Q: The target is an Smr domain-containing protein from Gammaproteobacteria.

Target sequence: MPLLNEDGPTRYARDDVSTYEVKRLRRGVYVPDVFLDMHGMTQQEAKRELGAMIAYCIKNEISCACVQHGIGKHILKQKAPLWLAQHPDVMAFHQAPLEFGGDGALLVLLSIPEK

Starting nanobody sequence: QVQLVESGGGLVQAGGSLRLSCAVSGRTFSRISMGWFRQAPGKEREFVAGIAGINGAAYVADSAKGRFTISRDNAKNSVYLQMDSLKPEDTALYYCAADVGFPQVISRGPSTYDYWGQGTQVTVSS

A model of the two together, with the target as the first chain:
Amino acid sequence: MPLLNEDGPTRYARDDVSTYEVKRLRRGVYVPDVFLDMHGMTQQEAKRELGAMIAYCIKNEISCACVQHGIGKHILKQKAPLWLAQHPDVMAFHQAPLEFGGDGALLVLLSIPEK
Amino acid sequence: QVQLVESGGGLVQAGGSLRLSCAVSGRTFSRISMGWFRQAPGKEREFVAGIAGINGAAYVADSAKGRFTISRDNAKNSVYLQMDSLKPEDTALYYCAADVGFPQVISRGPSTYDYWGQGTQVTVSS
Repeated sequence: MPLLNEDGPTRYARDDVSTYEVKRLRRGVYVPDVFLDMHGMTQQEAKRELGAMIAYCIKNEISCACVQHGIGKHILKQKAPLWLAQHPDVMAFHQAPLEFGGDGALLVLLSIPEK
Repeated sequence: QVQLVESGGGLVQAGGSLRLSCAVSGRTFSRISMGWFRQAPGKEREFVAGIAGINGAAYVADSAKGRFTISRDNAKNSVYLQMDSLKPEDTALYYCAADVGFPQVISRGPSTYDYWGQGTQVTVSS
């Protein structure tokens, strides 16, 4: 499992997910249908709401979500990637394209159970 | 269990403004995320704007960004869509919708919304 990238854009792929999926996230191939804004949340709230967002997406067969965490030295920018990388249904994520918040947000790719 | 009543539609000339209202009853309003959708004849229902239940975060579709503003008034259990700089292509039946599943998110997908109003007609003439 590669460590989260501390230099350059935040990115991650689960061990069984091709790094090509991260490239597709970066290029905007996946368009998010769910938006979560964590601005103003405590760490405990944000961690809980990320888990709830993932469950909501899986239930509704939504494979791509956008999560705003803030820019700069914002604590949620540092913590959210760590929490997401621990979740088994998170396939990949990358810093969002500019149209979806850029450095202040992540696009998250989720595994949808097969029928 | 949740009832939604839209109002404020009508006929307006291009460049004009309208304010749509959606009154919500039957549940605790602050735990409901709300969306506005529209449907023109022969087209699919299209997401216009949404607002999260708890933190009030808002998202406006690209076709309406800069022209439309969504807001909520928890004291009046109401959601508003302020529509400025209206264009003929904004002509549609406008629906408000309620998502009671997860109040912290905004979804663009109409299938995630549990309750729908009957709609209010907006007609923009040139």

A: All structures and binding effects here come from computational prediction rather than measurement.

Q: What happens when the binder changes tyrosine 59 to aspartate, glycine 101 to valine, arginine 108 to leucine and threonine 112 to serine?

A: This mutant is predicted to bind far worse, so the start remains the running best. Originally, binder Tyr59 and Arg108 lie against target Phe35, Arg108 forms a salt bridge with target Asp33, and binder Thr112 hydrogen-bonds to target Tyr56. Losing a ring and a positive charge could matter, but the mutant has no reliable pose to inspect.

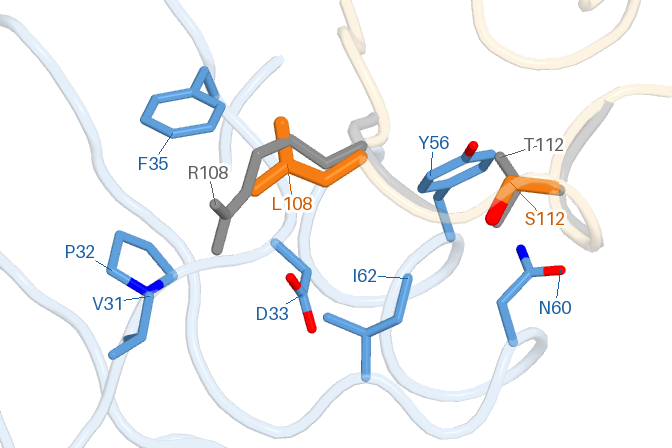
Arginine 108 to leucine and threonine 112 to serine, overlaid on the earlier pose, with old side chains gray, new ones orange and target residues, including Asp33 and Tyr56, blue. Each close-up shows one of several predicted models, with close polar atoms joined by dashes; a bond that most other predictions lack is treated as absent in the text.

Q: What about phenylalanine 102 to asparagine, isoleucine 106 to leucine and serine 107 to isoleucine?

A: These CDR3 substitutions are predicted to destabilize the complex greatly. Binder Phe102 normally covers the target helix at Glu49, Ala52, Met53 and Tyr56, while binder Ile106 pairs its backbone with target Phe35. Small, polar asparagine may cover that largely nonpolar patch poorly, though the mutant's placement is uncertain.

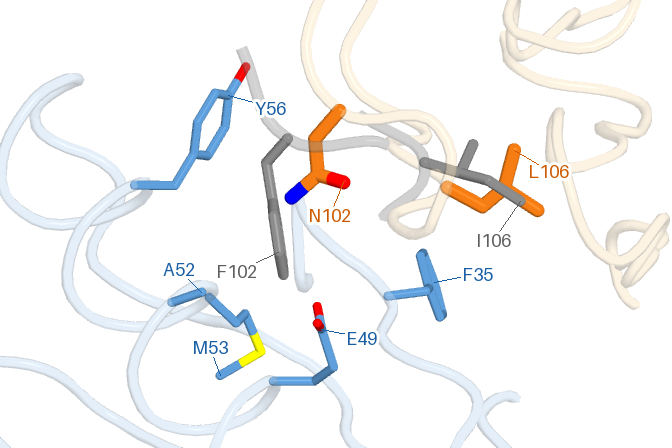
Phenylalanine 102 to asparagine and isoleucine 106 to leucine, with target Phe35, Met53 and Tyr56.

Q: And phenylalanine 102 to histidine with threonine 112 to serine?

A: The pair comes out far behind in the prediction. Both original residues touch target Tyr56, so altering them together may loosen the hold on its ring. Without a trustworthy pose, that is only an inference.

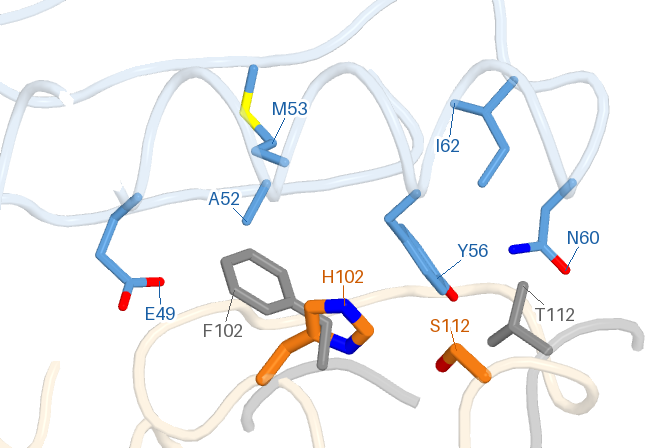
Phenylalanine 102 to histidine and threonine 112 to serine, with target Glu49, Tyr56 and Asn60.

Q: How do serine 107 to asparagine and arginine 108 to lysine fare?

A: Predicted binding is about unchanged, and neither is kept. Binder Lys108 preserves the hydrogen bonds to the target backbone at Pro32 and Asp33 but lacks the salt bridge. Binder Asn107 gains a hydrogen bond to target Tyr56, while binder Phe102 loses some helix contact. Gains and losses may cancel.

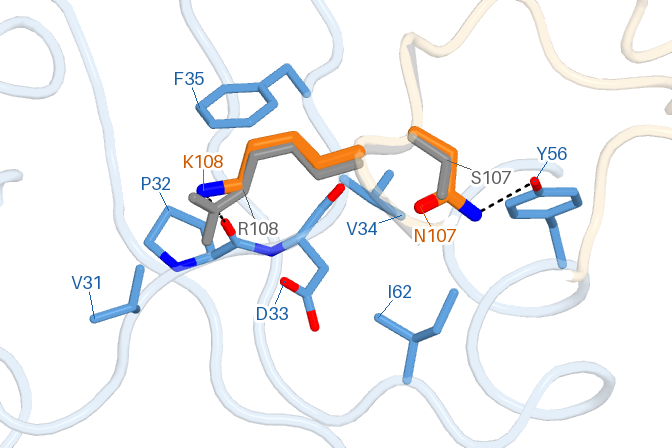
Arginine 108 to lysine and serine 107 to asparagine, with target Pro32, Asp33 and Tyr56.

Q: What follows from phenylalanine 102 to histidine, glutamine 104 to asparagine, valine 105 to isoleucine and serine 111 to glycine?

A: This mutant is predicted to bind better and becomes the running best. Binder Asn104 hydrogen-bonds to target Glu49, where glutamine merely rested, plausibly giving the carboxylate a better-placed donor. Binder His102 and Ile105 touch less of the target than their predecessors but still reach its Tyr56, and binder position 111 makes no lasting contact either way. No single substitution can take the credit.

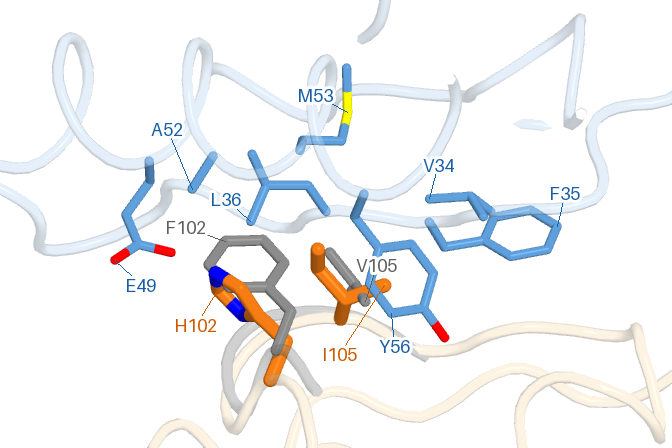
Valine 105 to isoleucine and phenylalanine 102 to histidine, with target Ala52, Met53 and Tyr56.

Q: From there, what of aspartate 99 to tyrosine, isoleucine 106 to tyrosine, serine 107 to glutamine and arginine 108 to glycine?

A: The modelled interaction gets much weaker, with no dependable pose. The substitutions remove binder Asp99, which hydrogen-bonds to target Tyr56, and the arginine that pairs with target Asp33. The bulkier replacements may also crowd the loop.

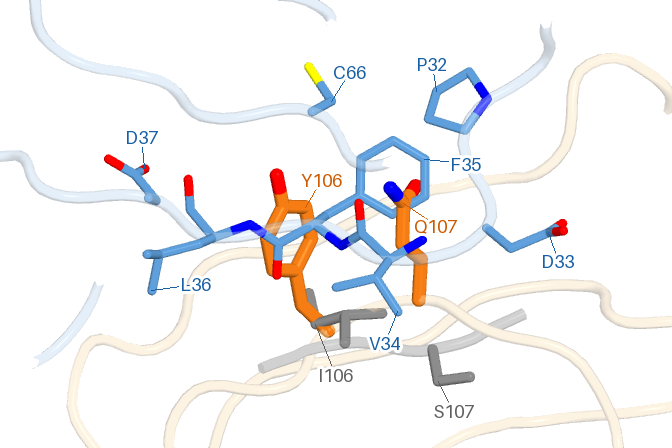
Serine 107 to glutamine and isoleucine 106 to tyrosine, overlaid on the earlier pose, with target Asp33 and Phe35.

Q: What about alanine 58 to isoleucine, isoleucine 106 to valine and threonine 112 to serine?

A: They are predicted to diminish binding. Binder position 58 has no stable target contact before or after, and Val106 keeps the backbone bond to target Phe35. Binder Ser112 still hydrogen-bonds to target Tyr56 but loses target Asn60, perhaps for lack of threonine's methyl group.

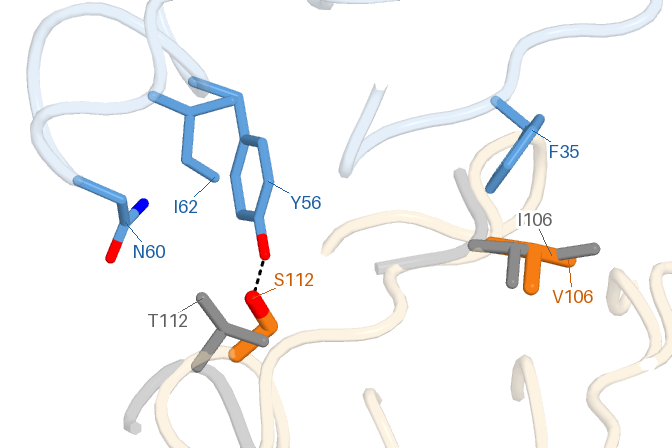
Threonine 112 to serine and isoleucine 106 to valine, with target Phe35, Tyr56 and Asn60.

Q: And just isoleucine 106 to valine with threonine 112 to serine?

A: This also comes out behind in the prediction, so the previous setback does not require the substitution at 58. Contact with target Asn60 again disappears, and binder Asp99 loses its hydrogen bond to target Tyr56.

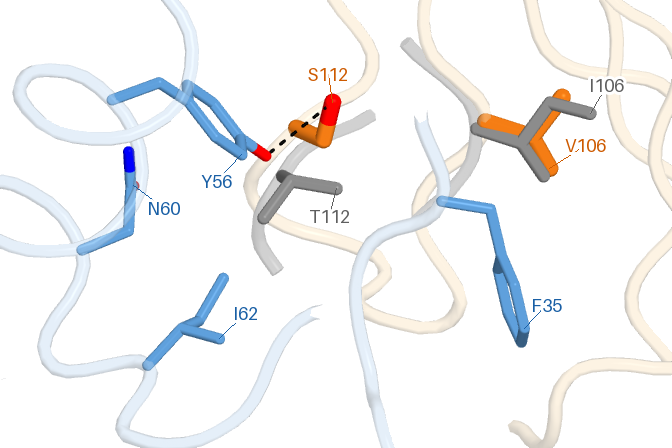
Isoleucine 106 to valine and threonine 112 to serine, with target Phe35, Tyr56 and Asn60.

Q: How about asparagine 104 to methionine, arginine 108 to tyrosine and threonine 112 to isoleucine?

A: The mutant is predicted to bind far worse and cannot be placed with confidence. The old side chains make polar links to target Glu49, Asp33 and Tyr56, respectively, which these more hydrophobic replacements probably cannot reproduce.

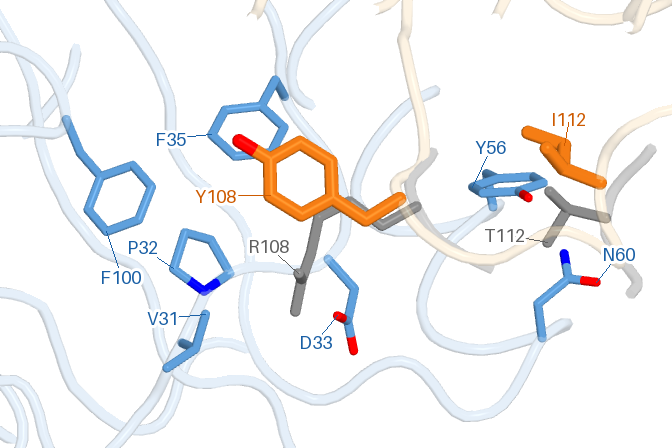
Arginine 108 to tyrosine and threonine 112 to isoleucine, with target Asp33, Phe35 and Tyr56.

Q: What does isoleucine 106 to valine do alongside glycine 109 to serine?

A: The pair is predicted to stabilize the complex, and both enter the running best. Binder Val106 retains the backbone bond to target Phe35. Binder Ser109 grazes target Asp33, as glycine did, and now target Ile62 too. Such small contact differences don't explain the gain.

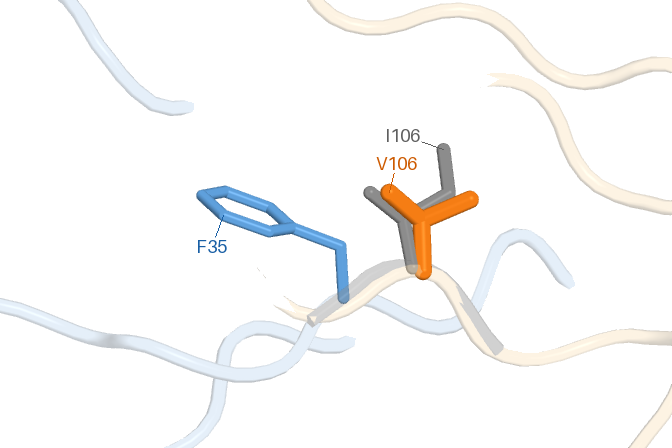
Isoleucine 106 to valine, with target Phe35.

Q: And glycine 56 to aspartate with threonine 112 to serine?

A: The modelled interaction gets weaker. Binder Asp56, in CDR2, finds no steady partner, just like the glycine. Binder Ser112 stays against target Tyr56, with a hydrogen bond now involving backbone, but gives up target Asn60, which may contribute.

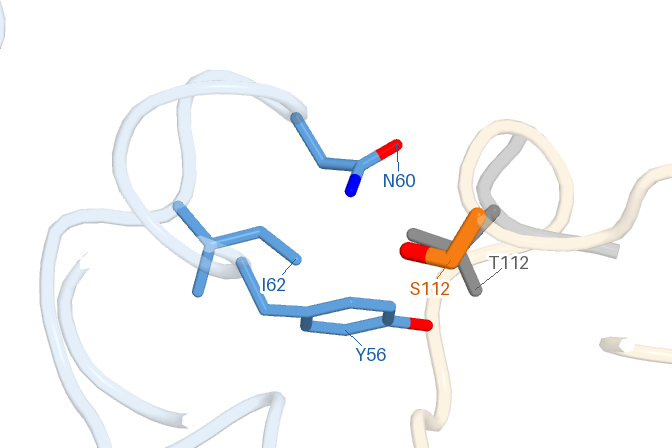
Threonine 112 to serine, with target Tyr56, Asn60 and Ile62.

Q: What if methionine 34 to isoleucine accompanies threonine 112 to serine?

A: That is predicted to diminish binding. Binder position 34, in CDR1, stays off the interface. Binder Ser112 keeps the hydrogen bond to target Tyr56 but loses target Asn60, and binder Asp99 no longer nestles against that tyrosine, suggesting a looser fit.

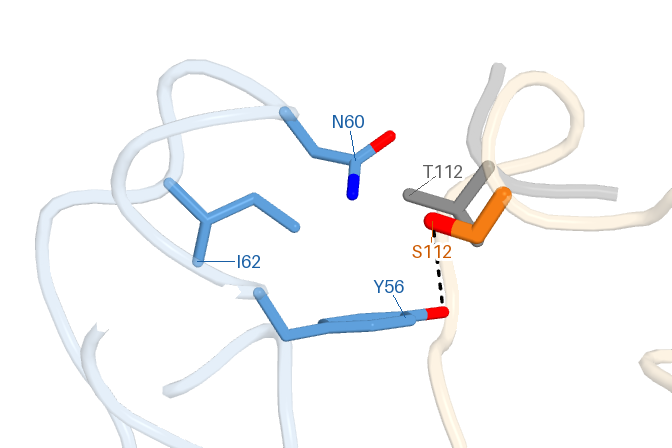
Threonine 112 to serine, with target Tyr56 and Asn60.

Q: How do tyrosine 59 to leucine and threonine 112 to lysine fare?

A: They are predicted to destabilize the complex severely. Binder Leu59 still meets target Phe35, but target Tyr56 loses its hydrogen bonds to binder positions 99 and 112 and its contact with binder Ser107. The long, charged lysine may disrupt that cluster.

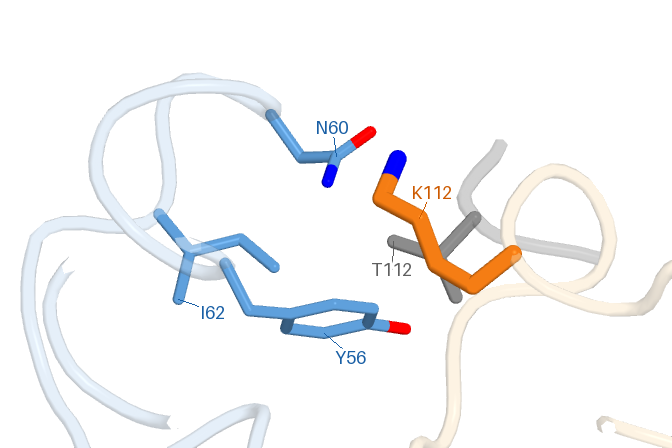
Threonine 112 to lysine, with target Tyr56 and Asn60.

Q: What about asparagine 104 to glutamine, isoleucine 105 to valine, valine 106 to asparagine and serine 109 to glycine?

A: This mutant comes out far behind in the prediction, with no credible pose. Three substitutions restore starting residues, removing the asparagine that bonds to target Glu49 and the isoleucine against target Met53 and Tyr56. Binder Asn106 may also suit strand-like pairing with target Phe35 less well than beta-branched valine.

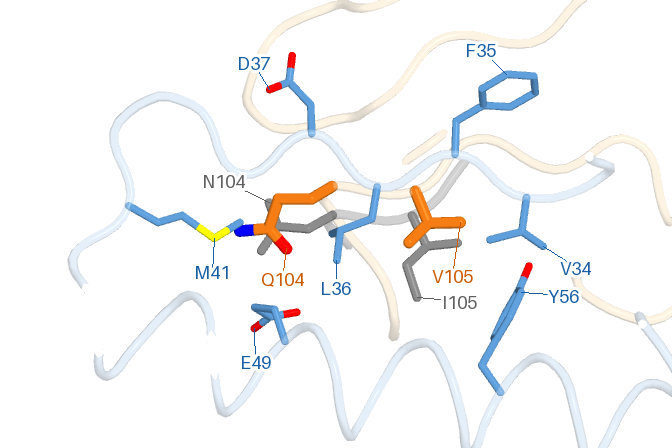
Asparagine 104 to glutamine and isoleucine 105 to valine, with target Phe35, Glu49 and Tyr56.

Q: And asparagine 55 to tyrosine with serine 109 to aspartate?

A: The modelled interaction gets far weaker. Binder Tyr55 trades a hydrogen bond to the target backbone at Asp37 for one at Gly40, and leans on target Met41. Binder Asp109 still only brushes target Asp33, but their like charges may repel. Binder Ser107 also loses contact with target Tyr56.

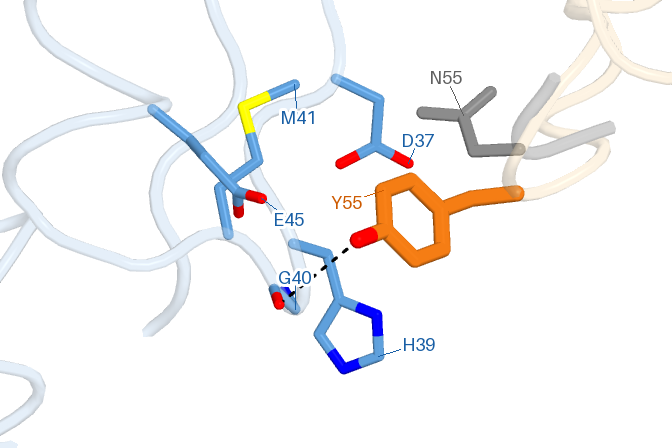
Asparagine 55 to tyrosine, with target Asp37, Gly40 and Met41.

Q: What comes of alanine 57 to tyrosine and threonine 112 to glycine?

A: The mutant comes out about level in the prediction, so the running best stands. Alanine touched only target Asp37, whereas binder Tyr57 also reaches target Phe35 and hydrogen-bonds to target Gln68. Meanwhile, binder Gly112 and Asp99 largely let go of target Tyr56, possibly offsetting that gain.

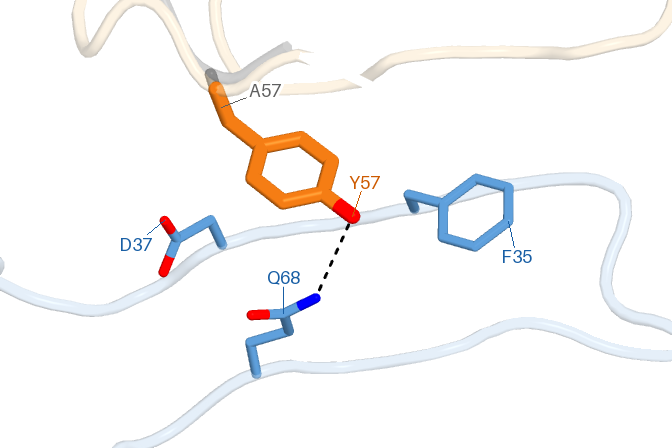
Alanine 57 to tyrosine, with target Phe35, Asp37 and Gln68.

Q: How about serine 33 to asparagine, valine 106 to isoleucine and threonine 112 to serine?

A: Together they are predicted to boost binding, and all join the running best. Binder Asn33 makes no lasting contact, Ile106 keeps the backbone bond, and His102 gains contact with target Glu49. Yet binder Ser112 loses target Asn60 and the hydrogen bond to target Tyr56, and binder Ile105 leaves target Met53. The contacts don't readily explain the improvement.

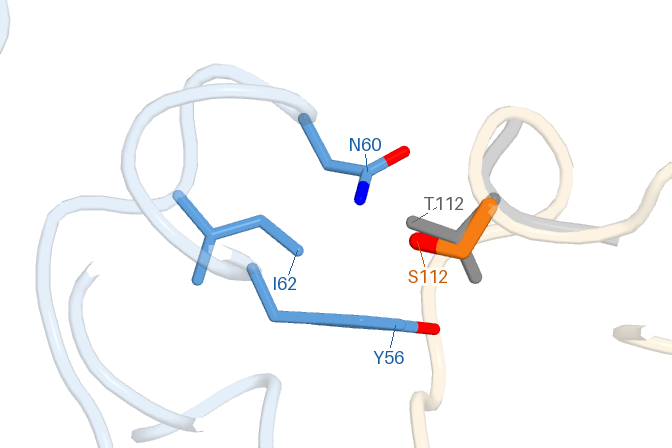
Threonine 112 to serine, with target Tyr56, Asn60 and Ile62.

Q: And aspartate 99 to serine, isoleucine 106 to threonine, arginine 108 to proline and serine 112 to threonine?

A: This mutant is predicted to bind much worse. Binder Thr106 holds the backbone bond, but Pro108, having neither a backbone NH nor a charge, loses the hydrogen bonds to target Pro32 and Asp33 and the salt bridge. Binder Ser99 and Thr112 scarcely reach target Tyr56, and binder His102 loses target Glu49. These losses probably add up.

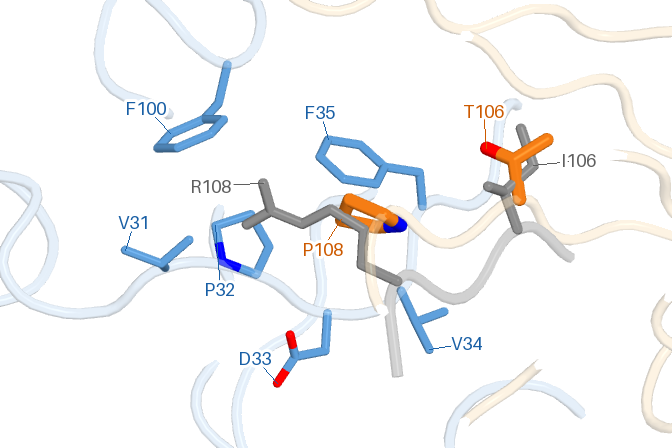
Arginine 108 to proline and isoleucine 106 to threonine, with target Pro32, Asp33 and Phe35.

Q: Which design is best overall?

A: The one carrying Asn33, His102, Asn104, Ile105, Ser109, Gly111 and Ser112, which is predicted to bind far better than the start, with a confidently modelled interface.

Its sequence: QVQLVESGGGLVQAGGSLRLSCAVSGRTFSRINMGWFRQAPGKEREFVAGIAGINGAAYVADSAKGRFTISRDNAKNSVYLQMDSLKPEDTALYYCAADVGHPNIISRSPGSYDYWGQGTQVTVSS

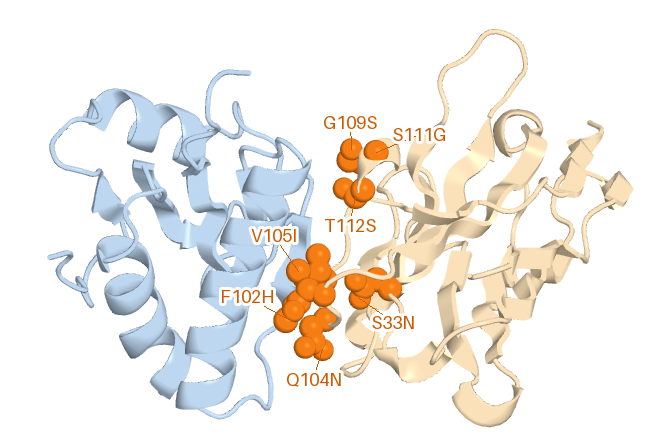
The whole final complex, target pale blue and binder pale orange, with side chains that differ from the start as orange spheres.

Q: What does this target want from a binder?

A: The predictions favor a CDR3 that grips both the target's Phe35 strand and its Tyr56 helix. Along the strand and adjoining loop, that means beta-branched isoleucine or valine at binder position 106, and arginine at 108 for backbone hydrogen bonds and a salt bridge to target Asp33. Binder Asn55, Ala57 and Tyr59 add support at target Asp37 and Phe35.

On the helix, they favor hydrogen-bond donors, binder His102 and Asn104, facing target Glu49. Around target Tyr56, they favor the binder's hydrophobic Ile105, hydrogen-bonding Asp99 and small Ser107, plus serine or threonine at 112 depending on the other substitutions.

Because the substitutions come in groups, the warnings are tentative. The predictions disfavor mutants that remove the positive charge at binder position 108, replace Asp99, enlarge position 112, or combine tyrosine at 55 with aspartate at 109.